User: The target is a cupin type-2 domain-containing protein: MAEEPRIIIPSEAPGRKTSGGGDLKFFLQKEDGLTCGTFTMQPGDRLSKNVMAHPGDELYYVLKGPAYCDLPDYDNKRVEIREGQAFLIPAGTKHIPNNIPGKREAVVFYMCTKWP
The starting antibody Fv is: VH: DVQLQESGPSLVKPSQTLSLTCSVTGDSVSNGFWSWIRKFPGNRLEYMGYVDYEGGAYYNPSLKSRISITRDTSKNQYYLDLNSVTTEDTATYYCANGGLQYWGQGTLVTVSA VL: DIVLTQSPATLSVTPGNSVSLSCRASQSVSKDLHWYQQKSHESPRLLIKAASIRLSGIPSRFSGSGSGTDFTLSINSVETEDFGMYFCQQSESRPWTFGGGTKLEIK

Here is the predicted structure of the unmutated complex.
């Protein structure tokens, strides 16, 4: 039986604390498919202690920014994604989402076509 | 340069557990995700599963509860355990990174009485 | 599971000639289709990722095309080092699956 249409309130959504101290929320999780939600990072934090990579494509949309993403395979380039911008992370790309240089809370909508 | 190398027994008896180790250099097993693949006689390849950067695992449903993939970040190794093996599990076993770009040399495991 | 059907099973070619290898998926895999070469007693070697992106160090005579269900690996002017097995693999839907392979052999 499919779920009915409903409003999702992020503070009430299923979620967990990330290894880097971020707050990860799940709005939709399909088995072997799309996962999406938000993650929240305080100033100075990185999302995961480890370098992330996903088997699927990932897209960020910054709801409250800026947010940052470091790319180890691109000479550790730090990309700034400003509020209202999107950032595409192709499958397998090593990435480090963070708010290390940030001065305020960052909130990012994420969508990943294949969740670990 | 990322390098992977499989190690473990080449002969396992039916009903026993097949246990393999992948040793990684040039990258940390705590980053990204890390795969096991096997190639059966007759050139059929099967993706078995992976361990991810949080230590969680994905397993091919065809292997169900027989498979376990774990890691030891202090040794920079990850492991395959396949329990209750039969002769149908005879194959060359490969470890590989998540993007399947870097592969180990492969190790033939024969399941025989 | 998504079935990948490779054809032909065996392809005999004289060095210097060009060939095309086919991979067909039982349902759309978008562009999440990858090509590997495996020579005797060696590990698989990733040639092409995401249907058409050639990896660094892969000779330009290799190219990939396609999306959805029909994919092609082309080898222009086959060289003797190109003989061996070629596999396609999809990463659109888990479990990820491989095709049955095409053997490229000298005519």
């Amino acid at each position: 039986m499919a779920e009915e249409p409903r409003i999702i309130i992020p503070s009430e959504a299923p979620g967990r604390k990330t290894s880097g101290g971020g707050d990860l929320k799940f709005f939709l999780q399909k088995e072997d498919g799309l996962t999406c939600g938000t993650f929240t990072m305080q100033p100075g934090d990185r999302l995961s202690k480890n370098v992330m990579a996903h088997p699927g494509d990932e897209l960020y949309y910054v709801l409250k920014g800026p947010a940052y993403c470091d790319l180890p395979d691109y000479d550790n380039k730090r990309v700034e994604i400003r509020e209202g911008q999107a950032f595409l992370i192709p499958a397998g790309t090593k990435h480090i989402p963070n708010n290390i240089p940030g001065k305020r809370e960052a909130v990012v909508f994420y969508m990943c076509t294949k969740w670990p | 340069d990322v390098q992977l190398q499989e190690s473990g027994p080449s002969l396992v008896k039916p009903s026993q557990t097949l246990s393999l180790t992948c040793s990684v250099t040039g990258d940390s097993v705590s980053n990204g995700f890390w795969s096991w693949i096997r190639k059966f006689p007759g050139n059929r390849l099967e993706y078995m599963g992976y361990v991810d950067y949080e230590g969680g695992a994905y397993y091919n449903p065809s292997l169900k509860s027989r498979i376990s993939i774990t890691r030891d970040t202090s040794k920079n190794q990850y492991y395959l355990d396949l329990n209750s093996v039969t002769t149908e599990d005879t194959a060359t076993y490969y470890c590989a990174n998540g993007g399947l770009q870097y592969w180990g040399q492969g190790t033939l495991v024969t399941v025989s009485a | 599971d998504i079935v990948l059907t490779q054809s032909p099973a065996t392809l005999s070619v004289t060095p210097g000639n060009s060939v095309s290898l086919s991979c067909r998926a039982s349902q759309s895999v978008s562009k999440d289709l990858h090509w590997y070469q495996q020579k005797s007693h060696e590990s698989p070697r990733l040639l092409i990722k995401a249907a058409s992106i050639r990896l660094s160090g892969i000779p330009s005579r290799f190219s990939g095309s396609g999306s959805g269900t029909d994919f092609t690996l082309s080898i222009n002017s086959v060289e003797t080092e190109d003989f061996g097995m070629y596999f396609c693999q999809q990463s659109e839907s888990r479990p990820w699956t491989f095709g049955g392979g095409t053997k490229l052999e000298i005519k």
Where do they meet?

Model: Mostly at target loops. The heavy chain (HC) covers Asn50 to Pro55, Lys94 and Pro116, while the light chain (LC) reaches Asp32, Pro55, Lys114 and Trp115. Residues without HC or LC belong to the target, and numbering is sequential along each chain. Every structure and binding effect here is a computational prediction, not a measurement.

User: Would HC D52Y make a stronger or weaker candidate?

Model: Stronger, by prediction, so it becomes the running best. Both side chains rest against Pro116, but an aromatic ring probably suits proline better than a charged carboxylate does.

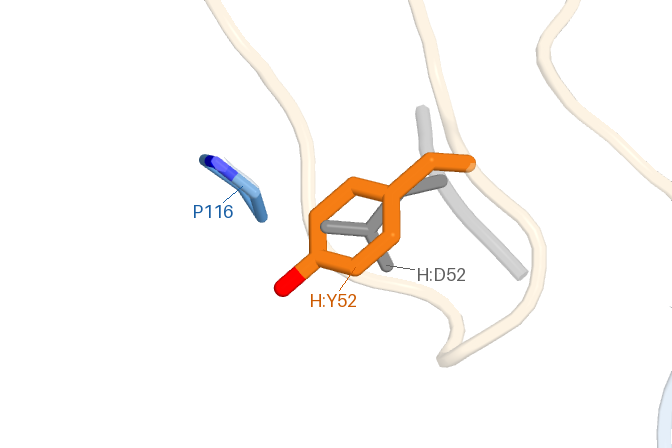
HC D52Y beside Pro116, with the old side chain gray, the new orange and target residues blue. The close-ups each come from a single predicted structure, whose polar contacts are dashed; some don't hold up in repeat predictions, and the text doesn't count them.

User: Is HC D27Q + LC R94Y a gain or a loss?

Model: A large predicted loss, with no reliable placement on the target. The substitutions remove the charges behind salt bridges to Lys94 and Asp32, respectively; either could matter.

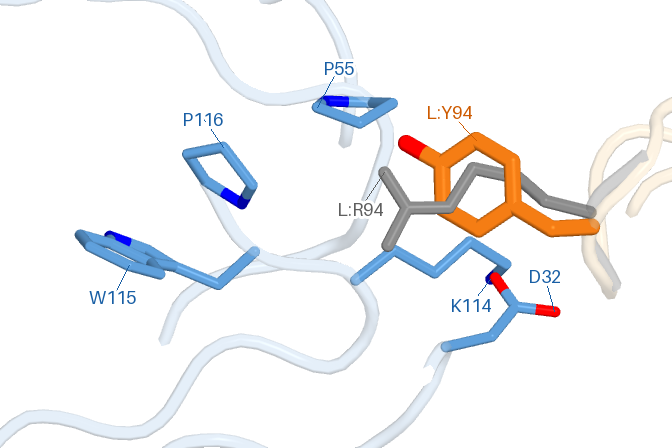
LC R94Y overlaid on the earlier pose, near Asp32 and Trp115.

User: Explain whether HC F33Y + HC Y53F gains or loses affinity.

Model: It gains predicted affinity, and both carry forward. HC Tyr33 still lies against Ala53, His54 and Pro55. HC Phe53 keeps the packing with Met52 and His54 and the backbone hydrogen bond to Asn50. One ring gains a hydroxyl and the other loses one, but the unchanged contacts leave the improvement unexplained.

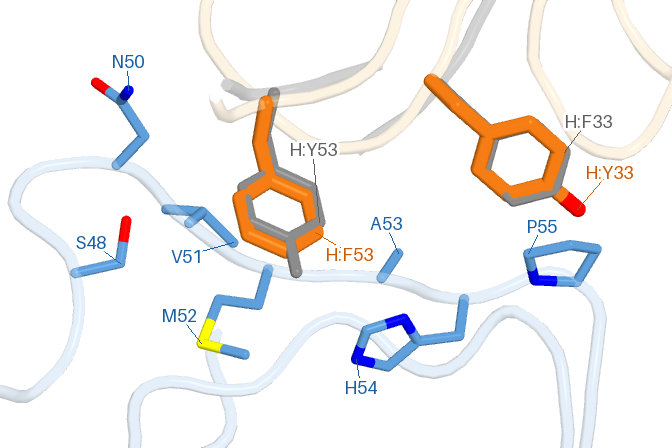
HC F33Y + HC Y53F along Asn50 to Pro55.

User: Would HC S30D + HC E54T bind more strongly or weakly?

Model: Far more weakly, the prediction suggests, and its position is uncertain. HC Glu54 hydrogen-bonds to Ser19 and Ser48, which shorter threonine may not reach. The other substitution adds charge where HC Ser30 grazes Asn50 and Val51.

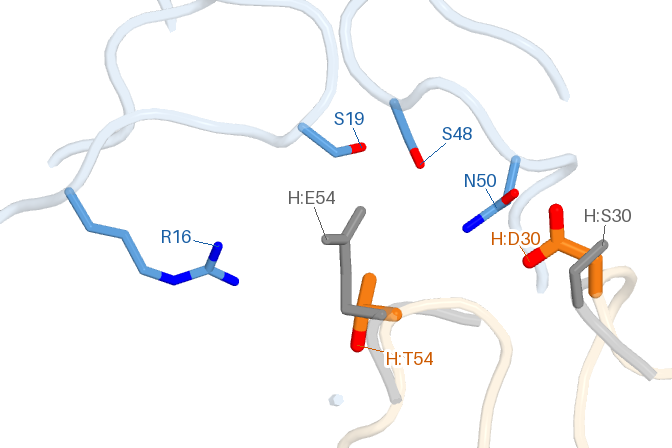
HC S30D + HC E54T overlaid on the earlier pose, near Ser19, Ser48 and Asn50.

User: Is HC S30V + HC A57Y + LC E92Y a gain or a loss?

Model: A large computed loss. LC Glu92's salt bridge to Lys114 is forfeited, while the two HC positions have little contact to lose. Without a dependable structure, the cause stays open.

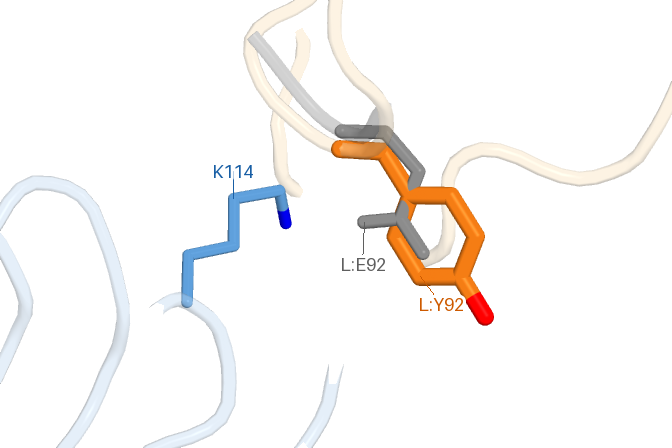
LC E92Y beside Lys114.

User: Does HC S30V + HC N31T + LC E92Y gain or lose affinity?

Model: It loses predicted affinity. HC Val30 settles against Asn50, but HC Thr31 trades asparagine's hydrogen bond to the Val51 backbone for contact with Lys94. LC Tyr92 keeps the backbone bond to Lys114 without the salt bridge, and LC Arg94 releases Trp115. The new contacts may not repay these polar losses.

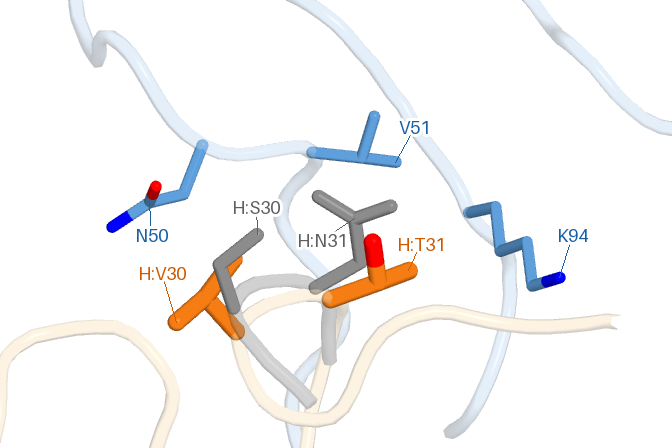
HC S30V + HC N31T near Asn50, Val51 and Lys94.

User: Would HC A57Y alone be stronger or weaker?

Model: Weaker, as modelled. Alanine has no steady contact, and tyrosine only brushes Pro116. Although HC Tyr50 and HC Tyr52 gain contacts, hydrogen bonds to Asn50 and Trp115 disappear, so the bulk may shift the interface.

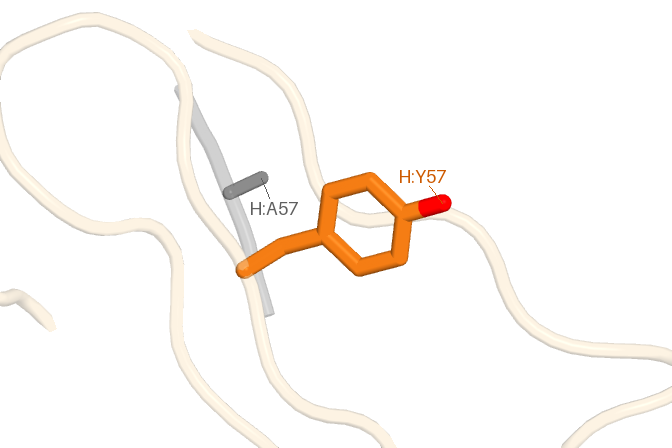
HC A57Y, with no target residue close enough to draw.

User: Is HC F53Q a gain or a loss?

Model: A predicted loss. Glutamine keeps Met52 and hydrogen-bonds to the Ala53 backbone, but gives up His54 packing and the backbone bond to Asn50. This patch seems to prefer a ring.

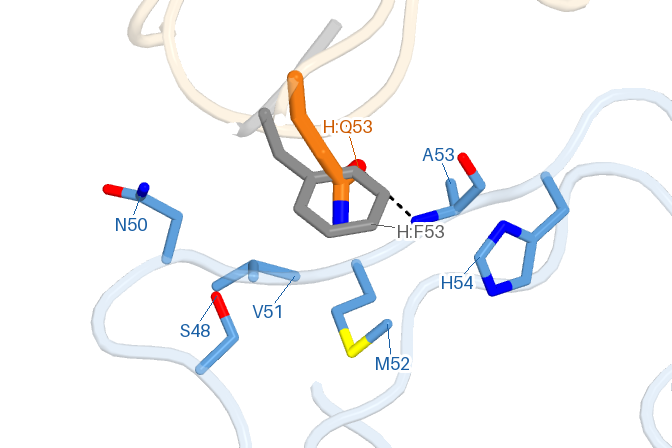
HC F53Q near Met52, Ala53 and His54.

User: Explain how HC S30N + HC Y50K affects affinity.

Model: Predicted affinity falls sharply, and no trustworthy arrangement emerges. HC Tyr50 leans on Pro55 and hydrogen-bonds to the Pro116 backbone, a role that flexible, charged lysine probably fills poorly. HC Ser30 has little contact, but its replacement may contribute.

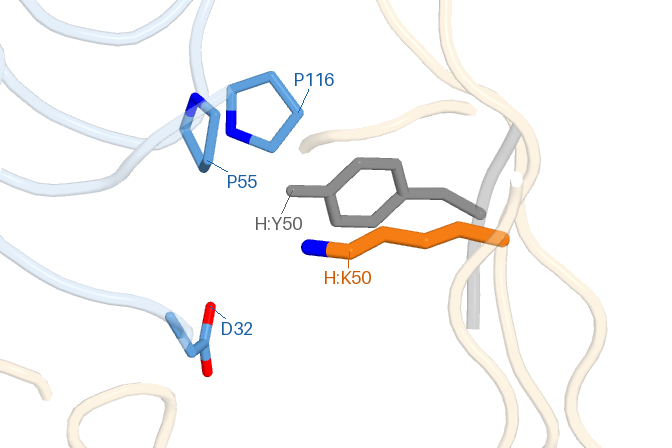
HC Y50K near Asp32, Pro55 and Pro116.

User: Would HC F53E + LC D32R be stronger or weaker?

Model: Much weaker, by prediction. LC Arg32 forms a salt bridge with Asp57, whereas the original aspartate skims Lys114. HC Glu53 hydrogen-bonds to Ser48 but abandons Met52 and His54, and HC Glu54 loses Ser48. The added polar contacts apparently cannot compensate.

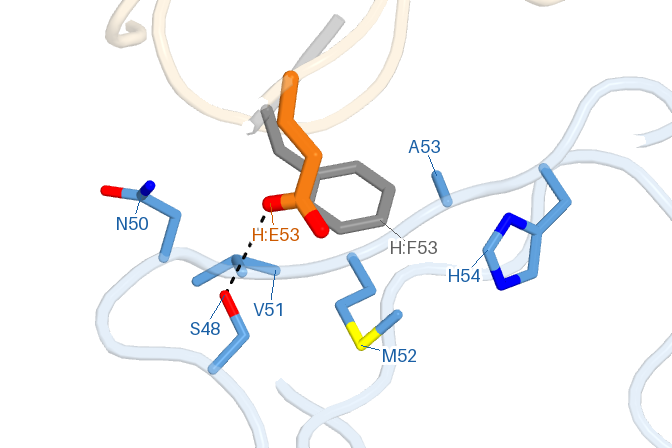
HC F53E near Ser48, Met52 and His54.

User: Is HC F53D + LC S91T a gain or a loss?

Model: A computed loss. HC Asp53 hydrogen-bonds to Ser48 and Asn50, and LC Thr91 turns a faint Lys114 contact into a backbone hydrogen bond. The missing ring against Met52 and His54 plausibly outweighs both.

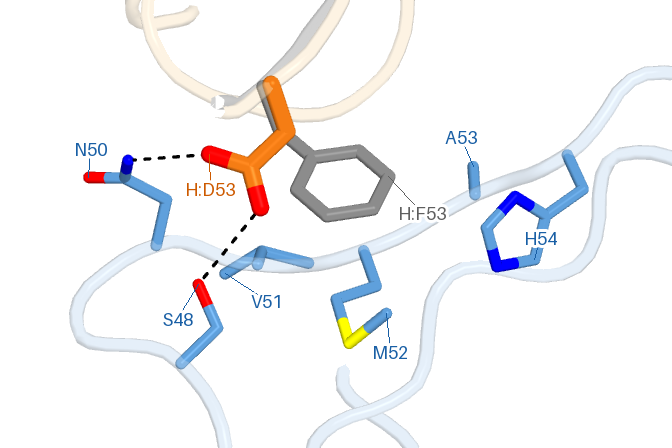
HC F53D near Ser48, Asn50 and Met52.

User: Does HC F53L gain or lose affinity?

Model: It loses modelled affinity. Leucine sits against Asn50 instead of Met52 and His54, and the backbone hydrogen bond goes. Hydrophobicity alone seems insufficient; the flat aromatic shape probably matters.

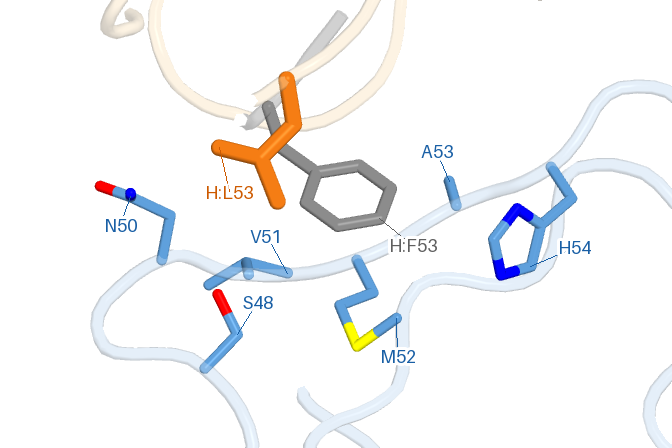
HC F53L near Asn50, Met52 and His54.

User: Would HC S30V + HC Y52N + LC E92Y be stronger or weaker?

Model: Stronger, as predicted, and all three join the running best. HC Val30 packs against Asn50, HC Asn52 eases away from Pro116, and LC Tyr92 only grazes Lys114, which LC Arg94 now lies against. Two of these substitutions also appear in losing trials, suggesting that their effect depends on their partners.

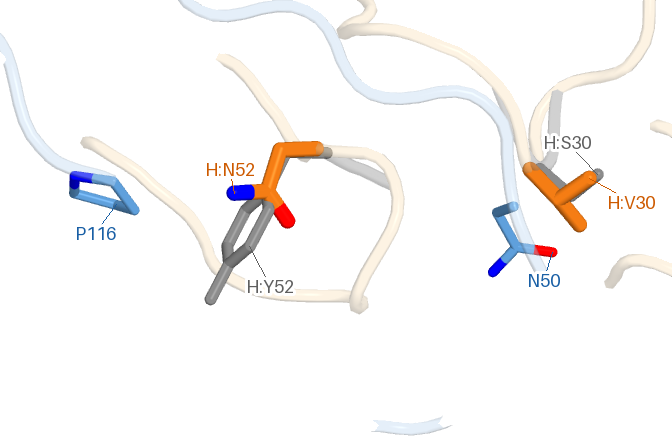
HC S30V + HC Y52N near Asn50 and Pro116.

User: Is LC R94I a gain or a loss?

Model: A large predicted loss. Isoleucine preserves contact with Lys114 but cannot donate arginine's hydrogen bonds to the Asp32 and Trp115 backbones. As a lone substitution, it argues that those bonds matter.

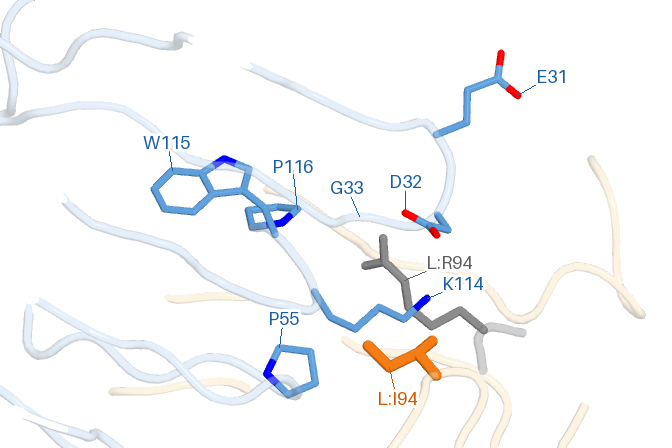
LC R94I near Asp32, Lys114 and Trp115.

User: Explain whether HC N31T + HC A57Y gains or loses affinity.

Model: It gains computed affinity, and both are kept. HC Thr31 loses the hydrogen bond to Val51 but packs against both Val51 and Lys94, perhaps helped by its methyl group. HC Tyr57, like alanine here, scarcely reaches Pro116. Each appears in an earlier loss, so context seems important.

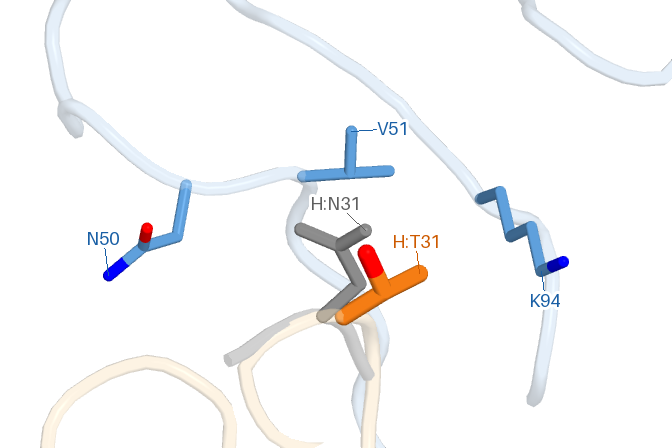
HC N31T near Val51 and Lys94.

User: Would HC Y33M + HC F53L be stronger or weaker?

Model: Far weaker, by prediction, with no convincing bound structure. The two original rings cover Ser48 and Val51 through Pro55, a surface that aliphatic side chains probably fit less well.

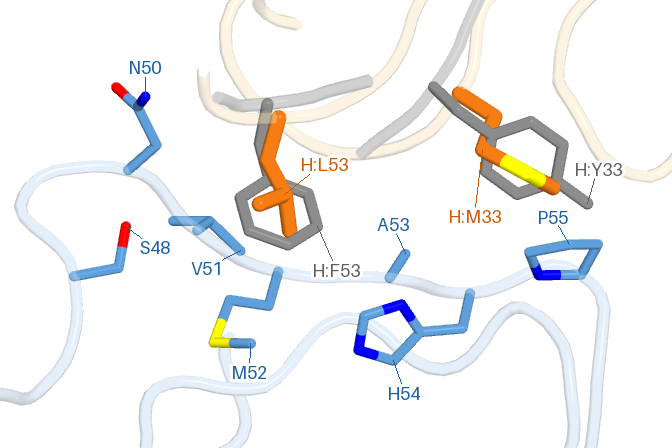
HC Y33M + HC F53L along Asn50 to Pro55.

User: Is HC T31N + HC N52Y + LC Y92E a gain or a loss?

Model: A large predicted loss, although each restores an earlier residue. In the running best, these positions meet Val51 and Lys94, Pro116 faintly, and Lys114, respectively. The variant cannot be placed reliably, so contacts do not identify the cause.

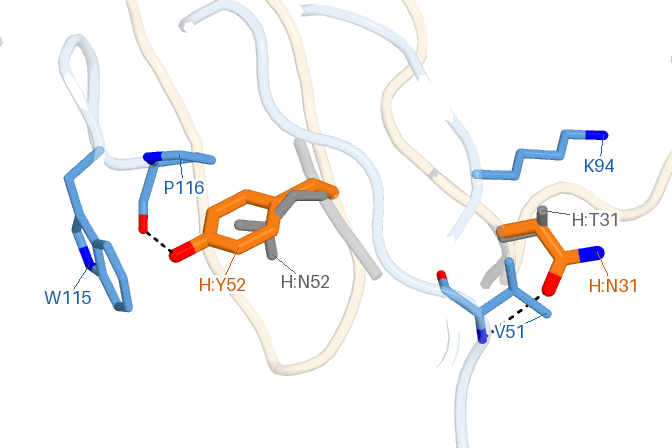
HC T31N + HC N52Y near Val51, Lys94 and Pro116.

User: Which design is best overall?

Model: The one carrying HC S30V + HC N31T + HC F33Y + HC D52N + HC Y53F + HC A57Y + LC E92Y. Its interface is confidently modelled, and its predicted binding is far better than the start's.

Its sequence is: VH: DVQLQESGPSLVKPSQTLSLTCSVTGDSVVTGYWSWIRKFPGNRLEYMGYVNFEGGYYYNPSLKSRISITRDTSKNQYYLDLNSVTTEDTATYYCANGGLQYWGQGTLVTVSA VL: DIVLTQSPATLSVTPGNSVSLSCRASQSVSKDLHWYQQKSHESPRLLIKAASIRLSGIPSRFSGSGSGTDFTLSINSVETEDFGMYFCQQSYSRPWTFGGGTKLEIK

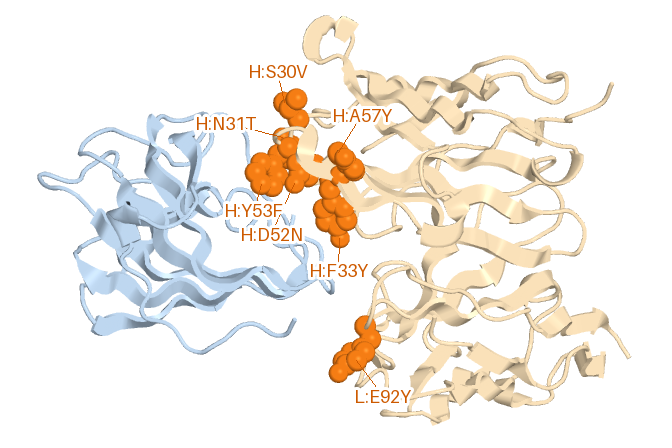
The final complex, with the target pale blue, the binder pale orange and changed side chains as orange spheres.

User: What does this target want from a binder?

Model: The predictions favor aromatic rings against the Met52 to Pro55 stretch, from HC Tyr33, HC Tyr50 and HC Phe53, alongside the untested LC Trp96. They also favor LC Arg94 donating hydrogen bonds to the Asp32 and Trp115 backbones. Single substitutions support HC Phe53 and LC Arg94 most directly.

Combined trials suggest keeping acidic HC Asp27 by Lys94 and HC Glu54 by Ser19. Small, branched HC Val30 and HC Thr31 suit Asn50 and Val51 when accompanied by HC Asn52, HC Tyr57 and LC Tyr92.

The predictions disfavor splitting that set, removing LC Arg94's hydrogen bonds, or exchanging HC Phe53 for a nonaromatic side chain, even one that adds polar contacts.